Researcher: The target is an AraC family transcriptional regulator from Paenibacillus, possibly just one domain. The site spans helices near its C-terminus and adjoining loops.

Target sequence: MALRRFKEKLDTGFAAEFRITELAEQTGFSAVYLRRTFAARYGCSPKEYLDQLRNEHAVRRLRFTDDSITDIARACGYSDVYQFSKAFKKRNGFSPTEYRRMHGG

Starting nanobody: QVQLQESGGGLVQAGGSLRLSCAASGRTSDIYTTGWFRQAPGTEREFVAAIKWIGGKTYYADSVKGRFTISIDKAKNTVYLQMNSLKPEDTAVYYCAAVVKRKNYYLKGYWGQGTQVTVSS

Folding the sequences together gives this model.
């Protein structure tokens, strides 16, 4: 129950700038306990899960919209476009601009 | 999981032609799009052309439209870039790039090692 609520908050709030530890406190669990149980249940840490949601959102926006790279970074919870672009490239193999161009944008 | 090997680069005079090849190996059935980027010294890597493996739709940078043609031979898992009417401005290292289908709209990118194209005046 509490673990599912925590995951739901990640699923709906991934674009918000927040601390995993603060979110975990709302569930009544310690951050250490929640991280362990989340990993056991879902196969990755809460942070890795959040990063995955942000990446999936970024990929969809790059493919299906004309939104600027800056707007996409903000929509994914990044305040620094450079940090977004670096993280995106590390994960996907392309910069956001390169990724878009391969799909006609 | 996908490896790309470029070939066909070299030295050519302005107005000449070259054909670049990009041979894909590994899990090639998952490839969605293959294309070419290029990078001259002191510049950012720029898009040249791409082709979808299904349907064959092509995309070109404005600077190469009408001069370059991208094509695919699926039997050989190879994408070609025919470069005609070459200009000194086309001098760069040309990189093959592929986008491979993953789950949840995720498409992962792979790069070749690059092949040098030099256009002399």
């Amino acid at each position: 129950m509490a673990l599912r609520r925590f995951k739901e908050k990640l699923d709906t709030g991934f674009a918000a700038e927040f601390r995993i530890t603060e979110l975990a406190e709302q569930t009544g669990f310690s951050a250490v306990y929640l991280r362990r149980t989340f990993a056991a249940r879902y196969g990755c840490s809460p942070k890795e899960y959040l990063d995955q949601l942000r990446n999936e959102h970024a990929v969809r926006r790059l493919r299906f919209t004309d939104d600027s790279i800056t707007d996409i970074a903000r929509a994914c919870g990044y305040s620094d476009v450079y940090q977004f672009s670096k993280a995106f490239k590390k994960r996907n193999g392309f910069s956001p601009t390169e990724y878009r161009r391969m799909h006609g944008g | 999981q996908v490896q790309l090997q470029e070939s066909g680069g070299g030295l050519v005079q302005a107005g000449g032609s070259l054909r670049l090849s990009c041979a894909a190996s590994g899990r090639t059935s998952d490839i969605y799009t293959t294309g070419w980027f290029r990078q001259a010294p002191g510049t950012e890597r720029e898009f040249v052309a791409a082709i979808k493996w299904i349907g064959g739709k092509t995309y070109y940078a404005d600077s190469v439209k009408g001069r370059f043609t991208i094509s695919i031979d699926k039997a050989k898992n190879t994408v070609y870039l025919q470069m005609n009417s070459l200009k000194p401005e086309d001098t760069a290292v040309y990189y093959c790039a592929a986008v491979v289908k993953r789950k949840n709209y995720y498409l992962k990118g792979y790069w070749g090692q690059g092949t040098q194209v030099t256009v002399s005046s």

Modeller: Every structure and binding outcome here is computed, not measured. Numbering is sequential along each chain. Mutations are in the nanobody, and the residues they touch belong to the target.

Researcher: What about T33S+L107I? T33 in CDR1 rests on the target's M102, and L107 in CDR3 on R63, Y99 and H103.

Modeller: The pair is expected to help and becomes the best design so far. S33 only grazes M102, while I107 shifts to V59, N92 and Y99. Its branched shape may suit that largely hydrophobic patch, though neither mutation is isolated.

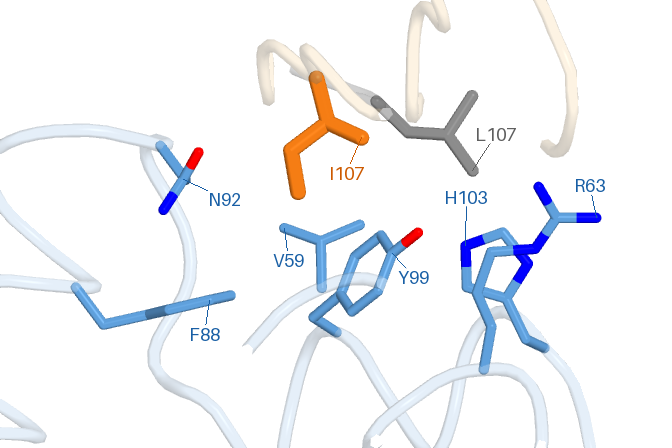
L107I near target V59, N92 and Y99, with the old side chain gray, the new orange and target residues blue. The close-ups each come from a single predicted structure, whose polar contacts are dashed; the text follows the consensus of the predictions, so the two can differ.

Researcher: On that design, G109D? This CDR3 glycine makes a backbone-to-backbone hydrogen bond with the target's N92.

Modeller: It is predicted to destabilize the complex severely, leaving no reliable binding mode. The close backbone approach probably leaves no room for a side chain.

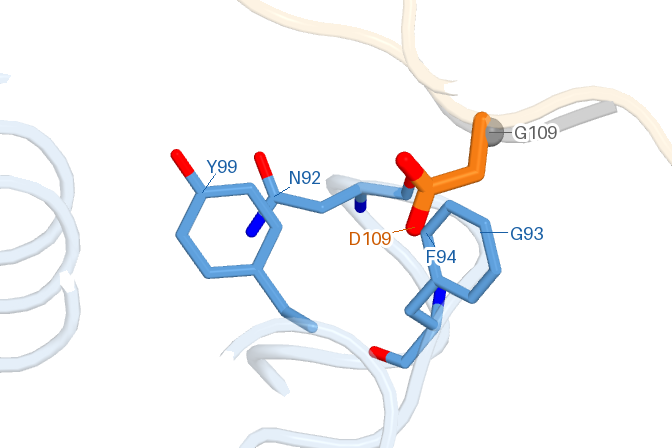
G109D overlaid on the earlier pose, near target N92 and F94.

Researcher: And G35E, where CDR1 just brushes the target's M102?

Modeller: Expect it to hurt badly: no placement is convincing. Glutamate may bury bulk and charge beside the methionine.

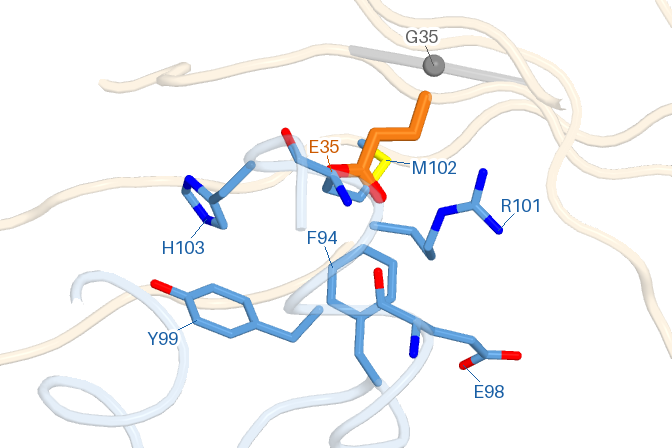
G35E overlaid on the earlier pose, near target M102.

Researcher: S33Y+Y59W+Y105D+G109A? S33 grazes the target's M102, Y59 in CDR2 lies on H103 and G104, Y105 in CDR3 covers V59, R60 and F64, and G109 bonds to N92.

Modeller: Together they are predicted to destabilize the complex greatly, and the pose becomes uncertain. Losing G109 could suffice, but the other mutations may contribute.

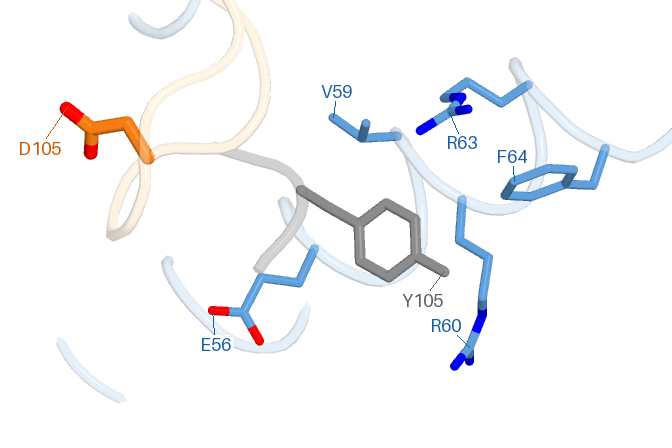
Y105D overlaid on the earlier pose, near target V59, R60 and F64.

Researcher: Y105F+K108R, both in CDR3? Y105 covers the target's V59, R60 and F64, and K108 skims N92.

Modeller: No real change is predicted, so neither is kept. F105 meets E56, V59 and R60, suggesting the hydroxyl is dispensable. R108 hydrogen-bonds to R91's backbone without evident benefit.

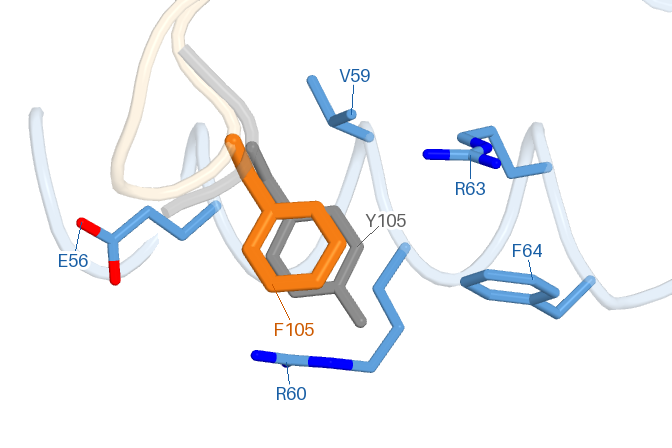
Y105F near target E56, V59 and R60.

Researcher: S33A+G109F, at the light contact with the target's M102 and the backbone bond to N92?

Modeller: This variant is expected to hurt greatly and has no dependable pose. I suspect crowding by the ring at 109.

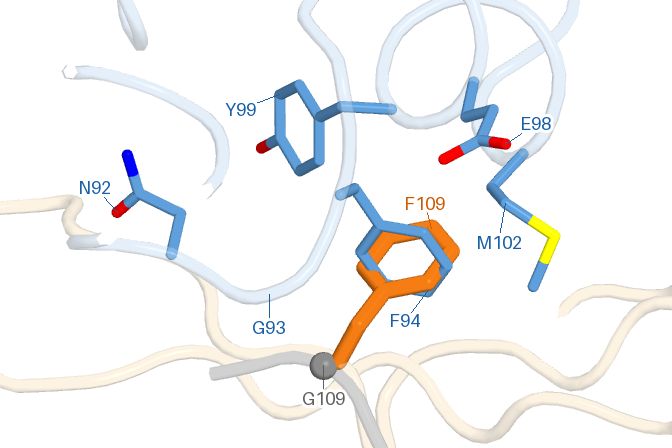
G109F overlaid on the earlier pose, near target N92 and F94.

Researcher: Y32G+G109L? Y32 in CDR1 leans on the target's H103, while G109 pairs with N92.

Modeller: Strong destabilization is predicted, with no trustworthy arrangement. That again fits a need for glycine at 109, although removing Y32's ring confounds it.

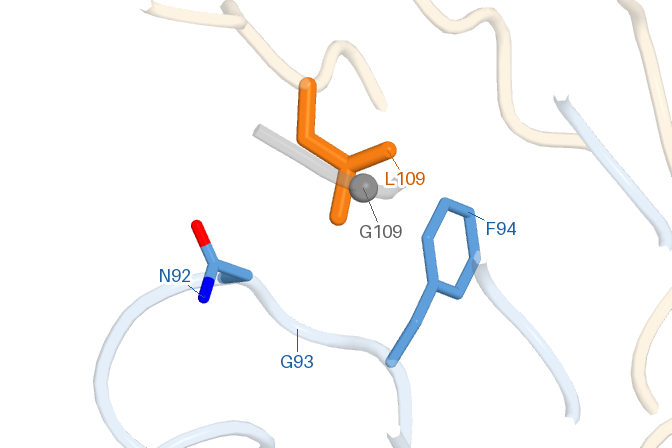
G109L near target N92, G93 and F94.

Researcher: Y105R+Y106H? Y105 lies on the target's V59, R60 and F64; Y106 has no consistent partner.

Modeller: The predicted effect is about neutral, so we leave them. R105 merely brushes E56, while H106 packs against Q52 and hydrogen-bonds to it. Gains may offset the lost ring packing.

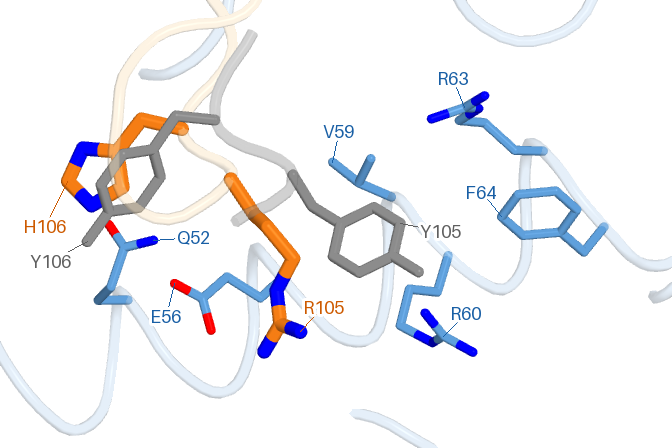
Y105R+Y106H near target Q52, E56 and F64.

Researcher: What does Y32D do, replacing the ring against the target's H103?

Modeller: It is predicted to stabilize the complex and joins the best design so far. D32 forms a salt bridge with the target's R63. The nanobody's K52 and K101 both lie near that arginine, so an acid plausibly eases the repulsion.

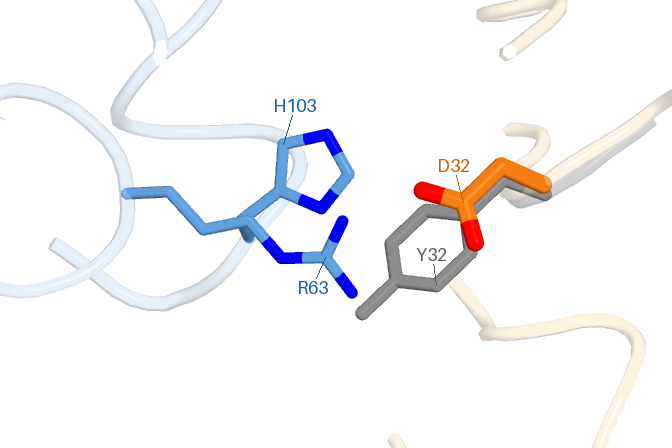
Y32D near target R63 and H103.

Researcher: With D32 in place, T34V? That CDR1 threonine hardly reaches the target's M102.

Modeller: It is expected to make little difference and is set aside. The similarly sized valine stays just as peripheral.

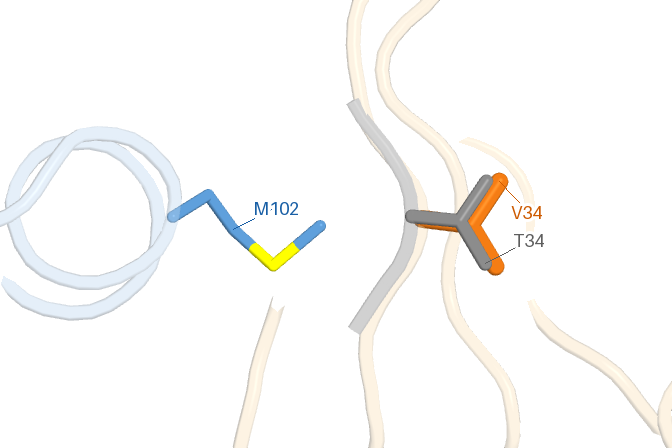
T34V near target M102.

Researcher: G35Q+Y59I+Y105F+Y106F? G35 grazes the target's M102, and Y59 meets H103 and G104. Y105 now covers E56, V59, R60 and F64, and Y106 hydrogen-bonds to Q52.

Modeller: They are expected to hurt severely, with no credible docking. Given G35E, crowding at 35 is a reasonable but unproven explanation.

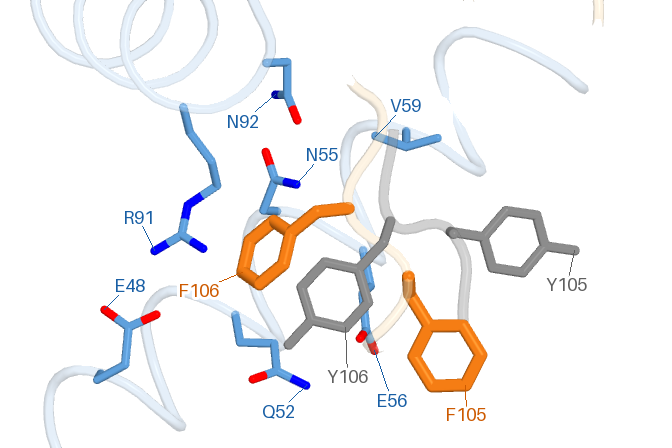
Y105F+Y106F overlaid on the earlier pose, near target Q52, E56 and V59.

Researcher: G35S+Y110R? G35 lightly touches the target's M102, as Y110 in CDR3 does F94.

Modeller: The complex is predicted to be heavily destabilized, its geometry unresolved. Even serine may be too large at 35, or the new charge at 110 may interfere.

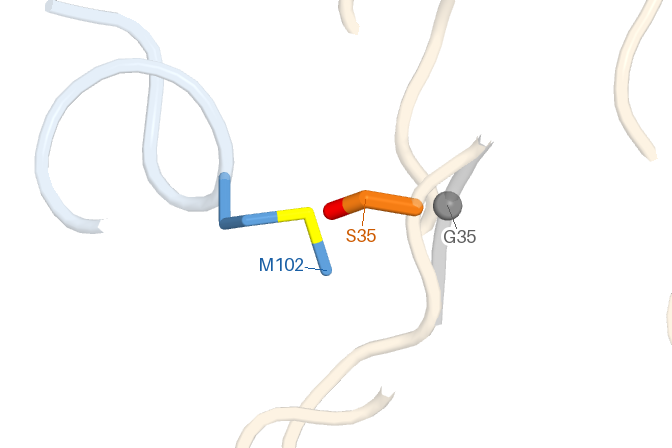
G35S overlaid on the earlier pose, near target M102.

Researcher: Y59G+Y105F+K108P+G109D? Y59 rests on the target's H103 and G104, Y105 on the patch around V59, K108 skims R91 and N92, and G109 bonds to N92.

Modeller: These should hurt greatly, as the prediction finds no firm pose. G109D does that alone, so we learn little about the others.

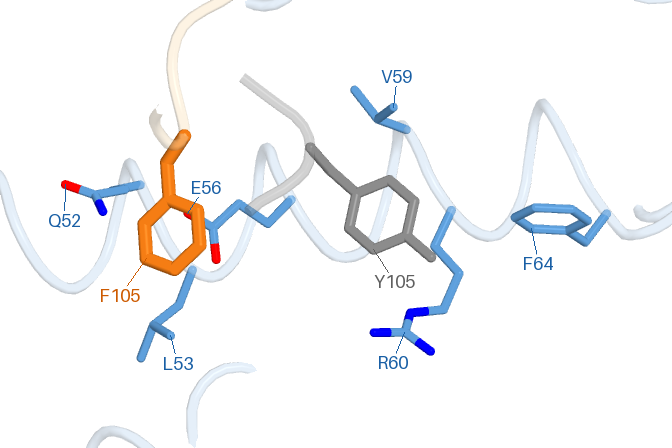
Y105F overlaid on the earlier pose, near target E56, V59 and F64.

Researcher: D32G+T34D+Y105K+I107F? D32 pairs with the target's R63, T34 grazes M102, Y105 covers the V59 patch, and I107 meets V59, N92 and Y99.

Modeller: This set is expected to hurt. G32 and K105 have no lasting contacts, and D34 stays marginal. F107 moves to R63, Y99 and H103, with a backbone hydrogen bond to Y99, which apparently cannot make up for the losses.

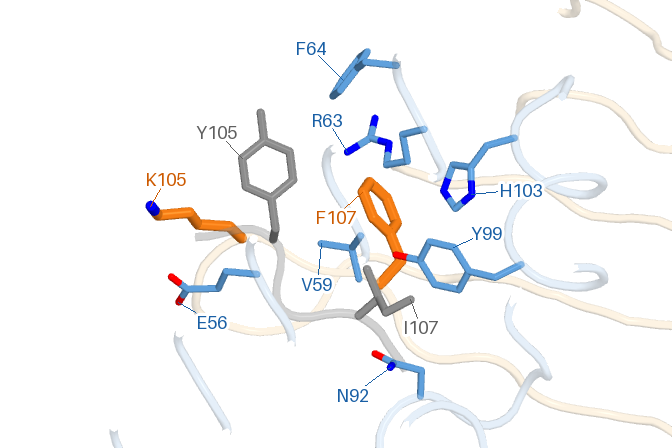
I107F+Y105K near target V59, R63, Y99 and H103.

Researcher: D32K+S33F+V99L+I107V? D32 bridges to the target's R63, and S33 brushes M102 and H103. V99 in CDR3 nestles against F94, Y99, M102 and H103, and I107 against V59, N92 and Y99.

Modeller: A large destabilization is predicted. L99 keeps the same partners and F33 rests on H103, but K32 puts positive charge beside R63, and V107 retains only Y99. Repulsion and thinner packing are plausible causes.

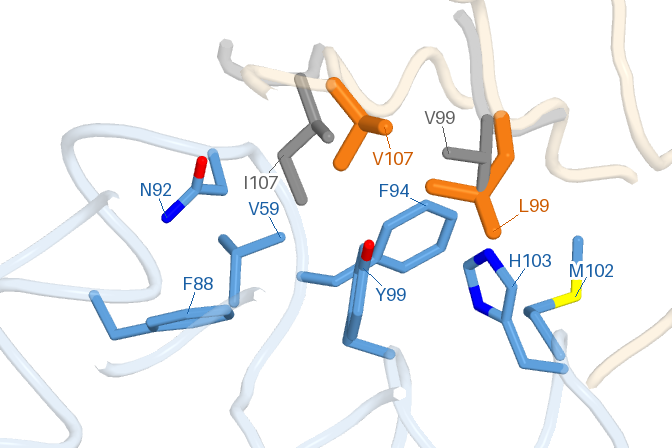
V99L+I107V near target F94, Y99, M102 and H103.

Researcher: Y105F alone, on the target's E56, V59, R60 and F64?

Modeller: Predicted stability is essentially unchanged, so tyrosine stays. F105 holds E56 and R60, and the hydroxyl again seems unimportant.

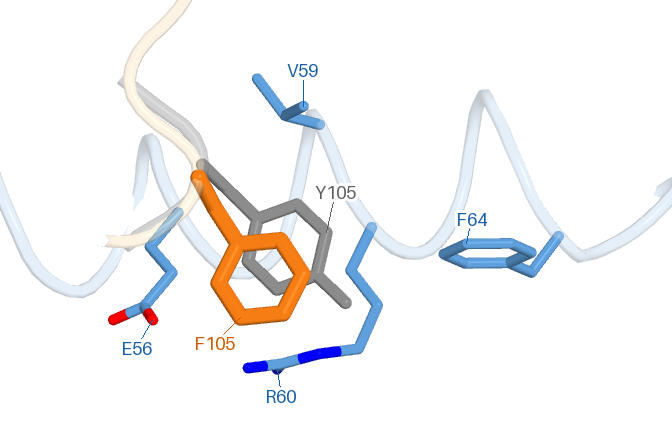
Y105F near target E56, V59, R60 and F64.

Researcher: S33T+T34Y+A97V+Y106W? S33 and T34 graze the target's M102, A97 in CDR3 touches F94, and Y106 bonds to Q52.

Modeller: They are expected neither to help nor hurt, and are not adopted. T33 and V97 press on M102, Y34 remains peripheral, and W106 has no stable partner. D32's salt bridge disappears, so gains and losses may cancel.

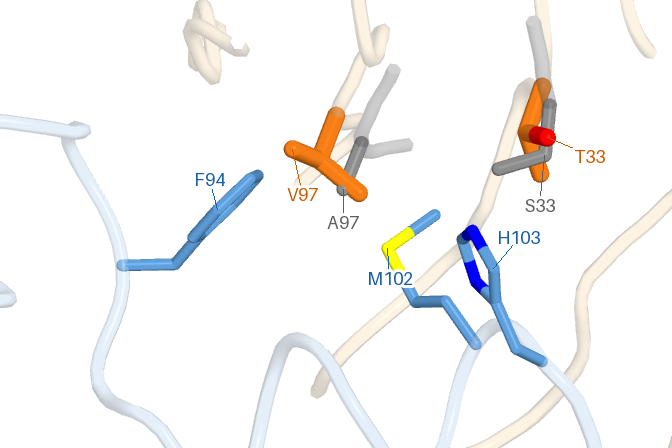
S33T+A97V near target F94, M102 and H103.

Researcher: G35L+Y105Q, at the slight contact with the target's M102 and the ring over V59?

Modeller: Expect them to hurt badly, with no well-defined complex. Since 105 tolerates arginine in another variant, bulk at 35 is the likelier cause.

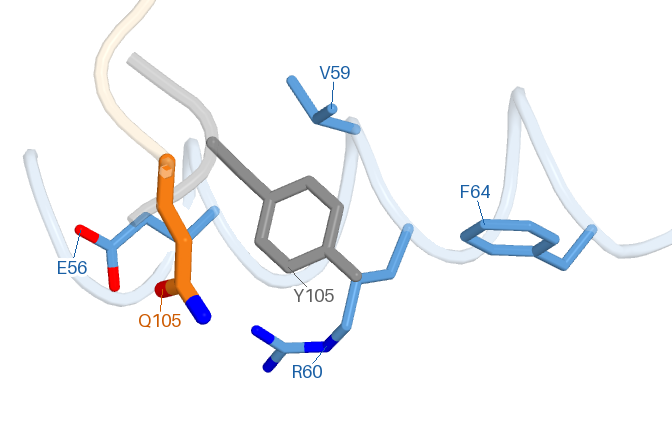
Y105Q overlaid on the earlier pose, near target V59, R60 and F64.

Researcher: N104E+Y105F+Y106S+K108Q, all in CDR3? N104 grazes the target's E56, Y105 covers the V59 patch, Y106 bonds to Q52, and K108 skims R91 and N92.

Modeller: This combination is predicted to stabilize the complex and is kept. E104 forms a salt bridge and a backbone hydrogen bond with R63, while D32 loses its bridge. F105 preserves the packing, S106 lets go of Q52, and Q108 stays peripheral. The new acid may explain the gain, but it is not isolated.

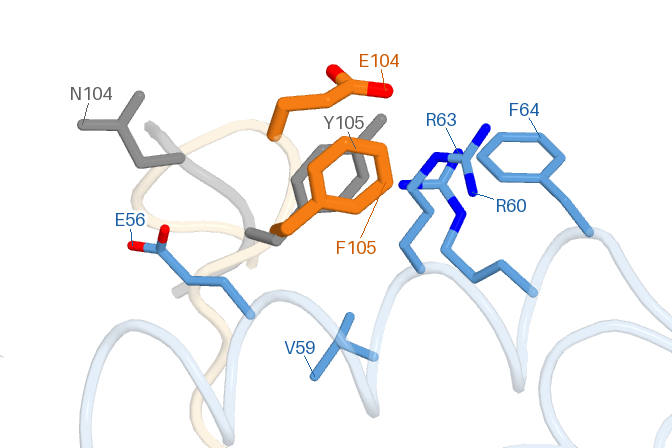
Y105F+N104E near target R60, R63 and F64.

Researcher: Which design is best overall?

Modeller: That one, carrying Y32D+T33S+N104E+Y105F+Y106S+L107I+K108Q. Its modelled interface is confident, with D32 now hydrogen-bonding to the target's H103, and it is predicted to be much more stable than the starting complex.

Its sequence: QVQLQESGGGLVQAGGSLRLSCAASGRTSDIDSTGWFRQAPGTEREFVAAIKWIGGKTYYADSVKGRFTISIDKAKNTVYLQMNSLKPEDTAVYYCAAVVKRKEFSIQGYWGQGTQVTVSS

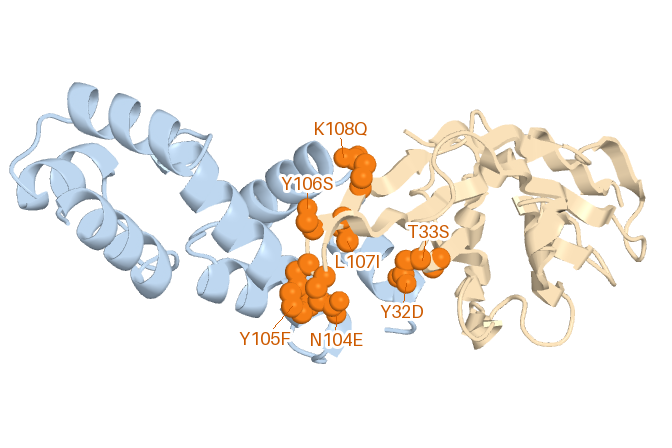
The final complex, target pale blue and nanobody pale orange, with changed side chains as orange spheres.

Researcher: So what does this target want from a binder?

Modeller: The predictions favor hydrophobic cover for the target's F94, Y99 and M102, supplied by the nanobody's A97, V99 and I107 and framework F37 and W111. Framework R45 pairs with the target's E98. These framework contacts persist from the start, though no variant tests them.

They also favor an acid within reach of the target's R63, at nanobody position 32 or 104. Tyrosine or phenylalanine at 105 suits the patch around the target's V59 and F64, though a ring is not indispensable, and 34 and 106 look tolerant.

Avoid adding positive charge beside the target's R63, and keep the nanobody's G35 and G109: every variant replacing either glycine is predicted to destabilize the complex severely.